# A nanobody against a Bacteroidota acetyltransferase

The target is an acetyltransferase (GNAT) domain-containing protein from Bacteroidota, or possibly one domain of it. The site spans strands, loops and a helix, mixing hydrophobic and charged side chains.

Target sequence: MSLTIQQVPLEIIWQVRQEVMYPEHTIEQVKLEDDALGRHLGLFAAGELRSVISLFQQGDSLQFRKFATLLPHQGKGFGKHLLQEVFAQAKADGLATIWCNARTAAAPLYQQFGMVPIGETWQQHGHQFVKMQVTL

Starting nanobody: QVQLQESGGGLVQAGGSLRLSCKASGIISSIRIITWYRQAPGKERELVALITSGGTTKTVDSVKGRFTISRDNVQNTVYLEMNNLKPEDTAVYYCNAWVRGRISQYWGQGTQVTVSS

The two are predicted to dock like this:
Amino acid sequence: MSLTIQQVPLEIIWQVRQEVMYPEHTIEQVKLEDDALGRHLGLFAAGELRSVISLFQQGDSLQFRKFATLLPHQGKGFGKHLLQEVFAQAKADGLATIWCNARTAAAPLYQQFGMVPIGETWQQHGHQFVKMQVTL
Amino acid sequence: QVQLQESGGGLVQAGGSLRLSCKASGIISSIRIITWYRQAPGKERELVALITSGGTTKTVDSVKGRFTISRDNVQNTVYLEMNNLKPEDTAVYYCNAWVRGRISQYWGQGTQVTVSS
Repeated sequence: MSLTIQQVPLEIIWQVRQEVMYPEHTIEQVKLEDDALGRHLGLFAAGELRSVISLFQQGDSLQFRKFATLLPHQGKGFGKHLLQEVFAQAKADGLATIWCNARTAAAPLYQQFGMVPIGETWQQHGHQFVKMQVTL
Repeated sequence: QVQLQESGGGLVQAGGSLRLSCKASGIISSIRIITWYRQAPGKERELVALITSGGTTKTVDSVKGRFTISRDNVQNTVYLEMNNLKPEDTAVYYCNAWVRGRISQYWGQGTQVTVSS
């Protein structure tokens, strides 16, 4: 099965955020203020979208946000593949760090990429979060 | 089901202009977004411009001010007006449609644009 990665229109990104992460929210509520400044990627299998991620670069630092795999396709490695490509591109671009504000439930995946928790956890909207970061 | 057919590509000198067309047929009411992508030899396919069913348009920074996307709802055709063309715009240009209810896409066959120096 052919896997491809390409930029995805924000309108599709917002739909995925709403369906996968925030089903009780409106489309307006899932938008980020800085979405227009980000790079929004999707992984496709056989022409169909499987996973998305939003990237925000500031200097040599890359933040990723709203990393989600579509519900019917979870647990099949699509998210991991997309994140592998993000890391590979960041290294090729000579970036210094990758970081995210992670739900603690997702931390084991990010630890496979060498990310470590920084600082204390916090609660937000019923979920526990921690900043995770790796030096490249 | 949606079918897309591109046209309007060709050979043009640097500084020149072309107008690409993407004619849609099939279940047109299902289309949410029409997007133009391009792929130069040896490079990844990149997004160039898009237009939503509500009329919102976007172009990427590398073509901003030179390319304009528009739609004719009577002809079910999306246009990419390309001005002040440069050799680096040389690519196969593809139109793409995103449909309601599924997160899936349909592609046209592509149209070649070649800009000579």

Residues are numbered sequentially along each chain, without an antibody scheme. All structures and binding effects here are calculated, and none is measured. Each mutant is compared with the parent sequence, the best design up to that point. The starting nanobody has no reliably modelled position on the target.

## 1. What does L50F do in CDR2?

The binder's Leu50 has no dependable contacts. With phenylalanine, predicted binding is essentially unchanged. The aromatic ring does not settle the pose, and the mutation is dropped.

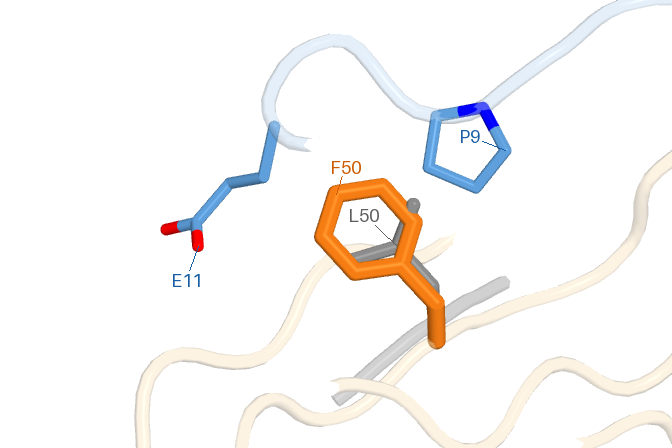
L50F near the target's Pro9 and Glu11, with the old side chain gray, the new one orange and target residues blue. Dashes in these pictures mark polar contacts in a single prediction; the description keeps to bonds found in a majority of the models.

## 2. What does R102L do in CDR3?

This mutation replaces the binder's charged Arg102, which has no known partner, with a hydrophobic residue. The mutant comes out level in the prediction and is set aside. Its placement remains uncertain.

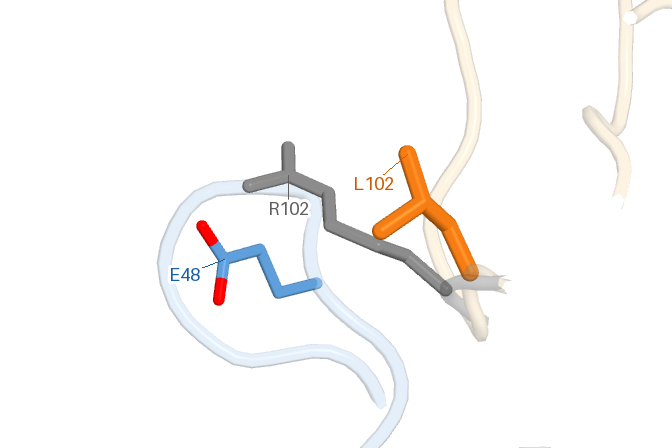
R102L with the target's Glu48.

## 3. How does L50I compare?

Isoleucine moves the branch of the binder's unplaced Leu50 nearer the backbone. The calculation has no real preference. Ile50 rests against the target's Pro9, but this brings no clear gain, so leucine stays.

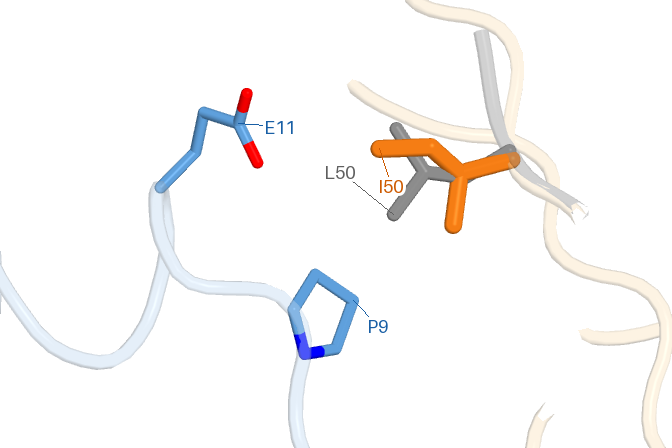
L50I with the target's Pro9 and Glu11.

## 4. What follows from I33V with T52D?

The binder's Ile33 in CDR1 shrinks, and Thr52 in CDR2 becomes acidic; neither has established contacts. The pair is predicted to weaken binding and is discarded. With no trustworthy pose, the cause is unclear.

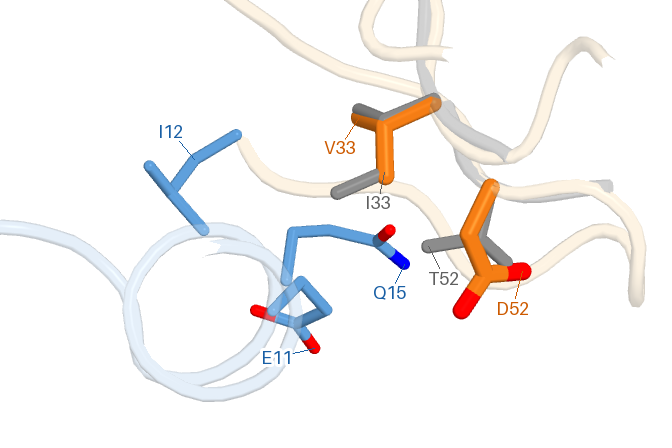
I33V and T52D with the target's Glu11, Ile12 and Gln15, the old binder overlaid on the new pose.

## 5. What follows from I33Y with W98V?

The binder gains a ring at Ile33 and loses one at Trp98 in CDR3, both still without defined partners. The calculation disfavors this mutant, so it is dropped. It also lacks a dependable pose, and neither mutation can be singled out.

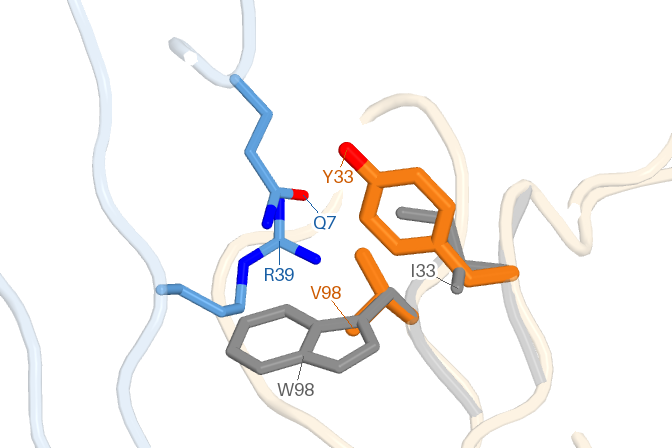
W98V and I33Y with the target's Gln7 and Arg39, the old binder overlaid on the new pose.

## 6. What does I33V do alone?

The binder's Ile33, still unplaced, loses one methyl group. The mutant is predicted to bind more weakly, so isoleucine stays. No contacts explain this, but the valine could account for the loss in mutant 4.

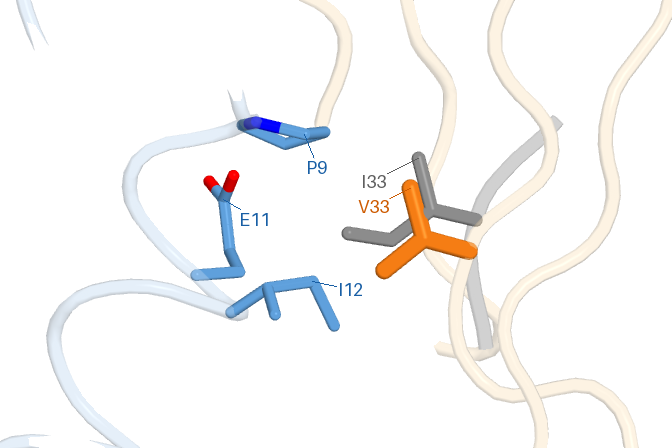
I33V with the target's Pro9, Glu11 and Ile12.

## 7. What does I103L do in CDR3?

The binder's Ile103, with no assigned contacts, changes to its isomer. This is predicted to strengthen binding greatly, and the mutant becomes the parent sequence. A defined pose appears, with Leu103 against the target's Gln15, Val16 and Leu70. Since size and hydrophobicity hardly change, shape or backbone preference is the likely reason.

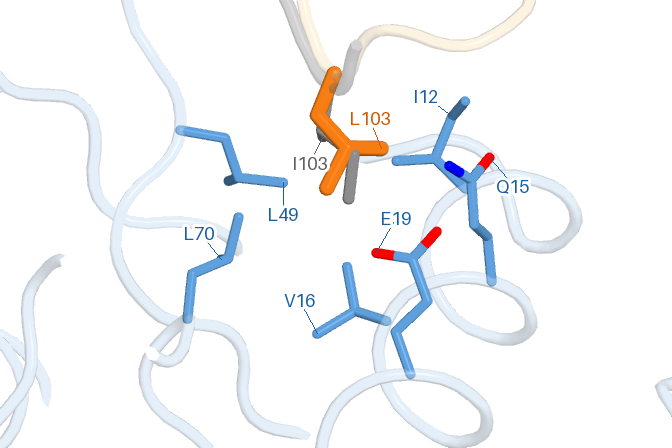
I103L with target residues including Gln15, Val16 and Leu70.

## 8. What follows from R32S with Q105G?

The binder's Arg32 in CDR1 hydrogen-bonds to the target's Gln15 and Glu11 backbone, while its Gln105 in CDR3 lies against Phe44. The mutant falls far behind in the prediction and is discarded. The pose becomes unreliable, plausibly because serine lacks arginine's reach and glycine has no side chain to pack, though their shares are unknown.

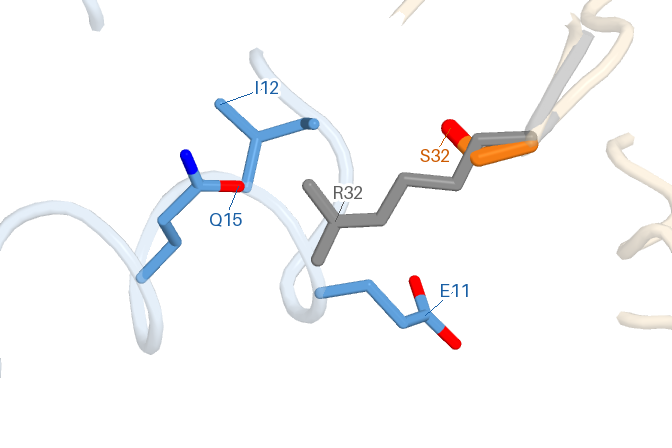
R32S with the target's Glu11, Ile12 and Gln15, the mutant overlaid on the earlier pose.

## 9. What follows from L50Y with S104R?

The binder's Leu50 touches the target's Pro9, while Ser104 in CDR3 has no consistent partner. The pair is predicted to stabilize the complex, and both mutations enter the parent sequence.

Tyr50 keeps Pro9, packs against Glu11, and hydrogen-bonds to Glu11 and the Leu10 backbone. Arg104 finds no lasting contact, and the binder's Ile33 and Leu103 lose the target's Glu11 and Val16, respectively. Tyrosine's ring and hydroxyl offer a plausible explanation, but neither mutation is tested alone.

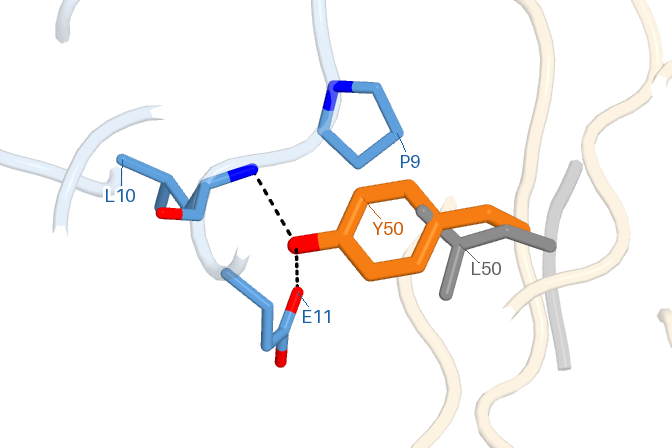
L50Y with the target's Pro9, Leu10 and Glu11.

## 10. What follows from R32A with I33P?

The binder's Arg32 hydrogen-bonds to the target's Gln15, and Ile33 sits against Pro9 and Ile12. The mutant is predicted to bind far more weakly and is dropped. No dependable pose remains. Alanine cannot make that hydrogen bond and proline may distort CDR1, so either could be responsible.

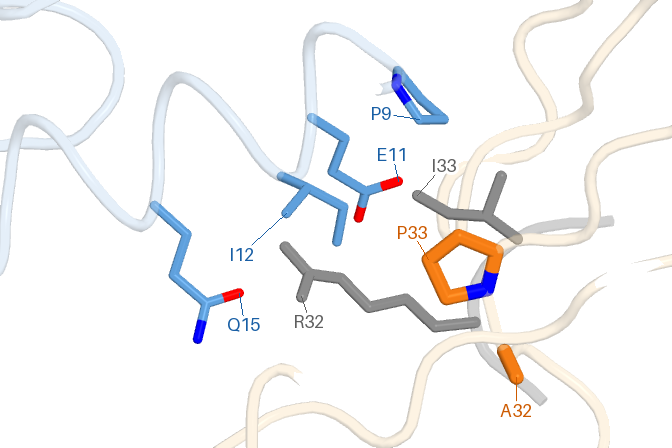
I33P and R32A with the target's Pro9, Glu11, Ile12 and Gln15.

## 11. What does W98I do in CDR3?

The binder's Trp98 spreads across the target's Pro9, Ile12, Phe44 and Leu49. With isoleucine, the mutant comes out far ahead in the prediction and becomes the parent sequence.

Ile98 keeps only Ile12 and Phe44, but the binder's Ile33, Thr35 and Arg102 gain packing against the target's Glu11, Pro9 and Glu48, respectively. Meanwhile, Tyr50 loses its hydrogen bond to Glu11, and Leu103 leaves Ile12 and Leu70. The smaller side chain probably lets its neighbors seat better, so touching more residues need not mean fitting better.

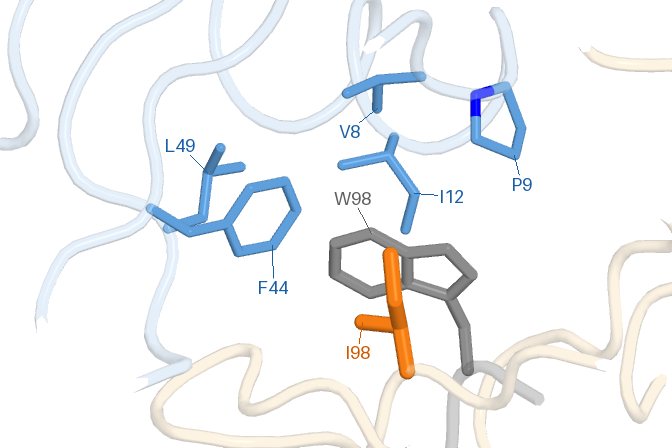
W98I with the target's Val8, Pro9, Ile12, Phe44 and Leu49.

## 12. What follows from N96Y with R104S?

In CDR3, the binder's Asn96 grazes the target's Gln6. Arg104 now forms a salt bridge with Glu48 and a hydrogen bond to the Ala46 backbone. The pair is predicted to destabilize the complex severely and is discarded.

Tyr96 reaches Phe44, but Ser104 holds no steady contact and the pose shifts. The binder's Ile33 loses Glu11, its framework Leu47 loses Val8, and its Glu44 loses a salt bridge with the target's Arg39. Crowding by tyrosine, the missing arginine, or both may be the cause.

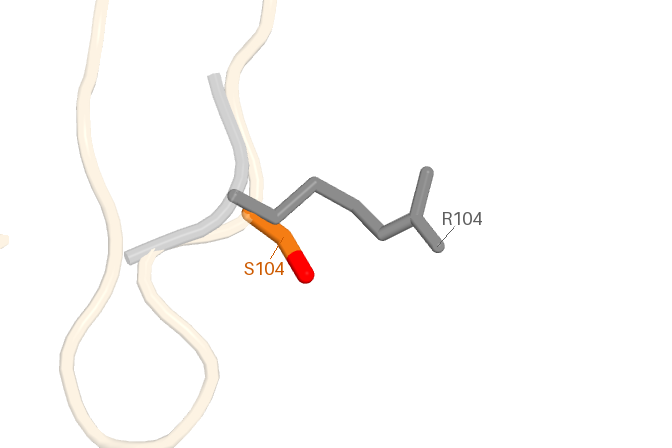
R104S, the old binder overlaid on the new pose, with no target residue close enough to draw.

## 13. What does R104H do alone?

The binder's Arg104, which engages the target's Ala46 and Glu48, becomes a shorter, usually neutral residue. Predicted binding stays about the same, and arginine is kept. His104 packs against Gly47 and Glu48 without the salt bridge, suggesting that packing can substitute for charge here.

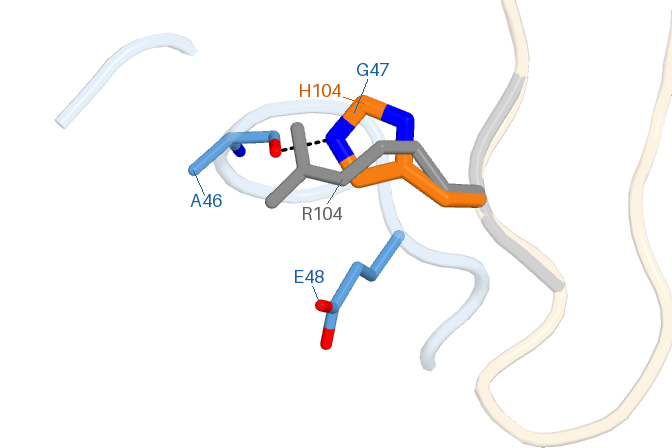
R104H with the target's Ala46, Gly47 and Glu48.

## 14. What follows from T52H with I98W?

The binder's Thr52 touches the target's Glu11, and Ile98 touches Ile12 and Phe44. The calculation strongly disfavors the mutant, and it is dropped.

His52 still meets Glu11, while Trp98 adds Val8, Pro9 and Leu49. The binder's Leu103 regains Ile12 and Leu70, but Ile33, Thr35 and Leu47 lose their hold on the target's Glu11, Pro9 and Val8, respectively. This largely reverses mutant 11, pointing to tryptophan's bulk, although histidine may contribute.

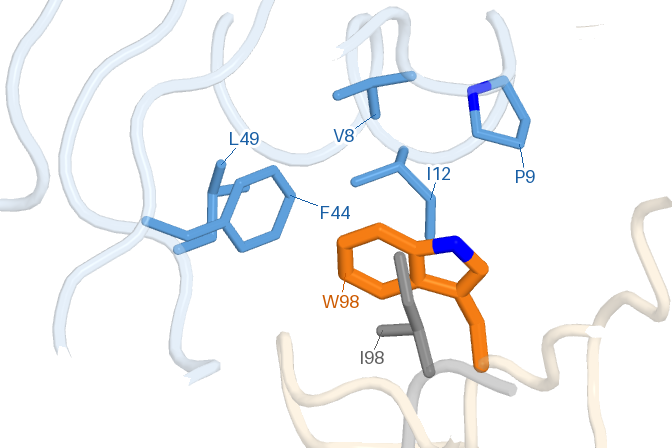
I98W with the target's Val8, Pro9, Ile12, Phe44 and Leu49.

## 15. What follows from R102L with Q105E?

The binder's Arg102 forms a salt bridge with the target's Glu48. Gln105 hydrogen-bonds to Gln6, packs against Phe44 and Gly47, and pairs backbones with Gly47. The mutant is predicted to bind much more weakly and is discarded.

The pose turns unreliable, perhaps because removing a positive charge and adding a negative one is costly near Glu48. R102L made little difference in mutant 2, but that parent had no defined interface to lose, so neither mutation is cleared.

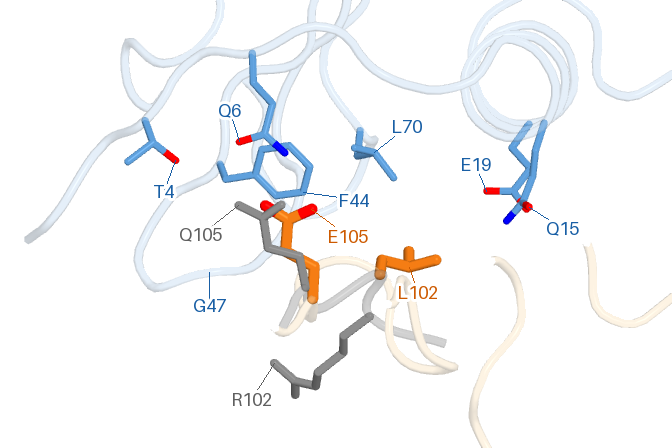
R102L and Q105E with target residues including Gln6, Phe44 and Gly47, the mutant overlaid on the earlier pose.

## 16. What does T56E do in CDR2?

The binder's Thr56 only brushes the target's Glu11. The mutant is roughly level in the prediction, and threonine stays. Glu56 puts a like charge near Glu11, but solvent at this edge of the interface may soften the repulsion.

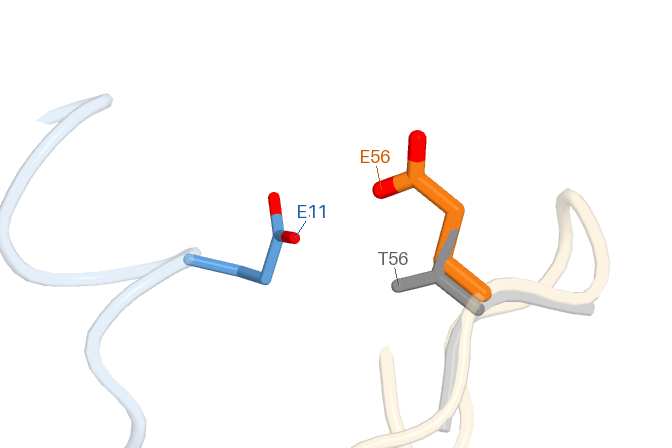
T56E with the target's Glu11.

## What the predictions favor

The best design is mutant 11, carrying L50Y, W98I, I103L and S104R. It is predicted to bind far more tightly than the start, with a confidently modelled interface.

Its sequence: QVQLQESGGGLVQAGGSLRLSCKASGIISSIRIITWYRQAPGKERELVAYITSGGTTKTVDSVKGRFTISRDNVQNTVYLEMNNLKPEDTAVYYCNAIVRGRLRQYWGQGTQVTVSS

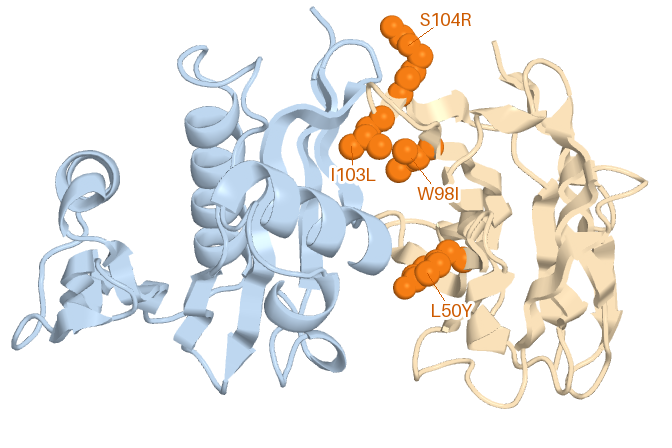
The final complex, with the target pale blue, the binder pale orange and the changed side chains as orange spheres.

The predictions favor a compact hydrophobic residue at binder position 98, against the target's Ile12 and Phe44. They prefer leucine to isoleucine at 103, where it packs and pairs backbones with the target's Leu49. The binder's Ile33, Thr35, Tyr50 and Thr52 cover the target's Pro9 to Ile12 stretch, while framework Tyr37, Leu47 and Trp107 meet Gln6 to Pro9.

Around this core, the modelled interface uses long polar side chains: binder Arg32 to target Gln15, Gln105 to Gln6, Glu44 to Arg39, and Arg102 and Arg104 to Glu48. Histidine serves about equally at 104.

The predictions argue against tryptophan at 98 and, in the starting design, valine at 33. Shortening Arg32, removing Arg102's charge, replacing Gln105 and enlarging Asn96 also look risky, though in the settled interface these are seen only in paired mutations.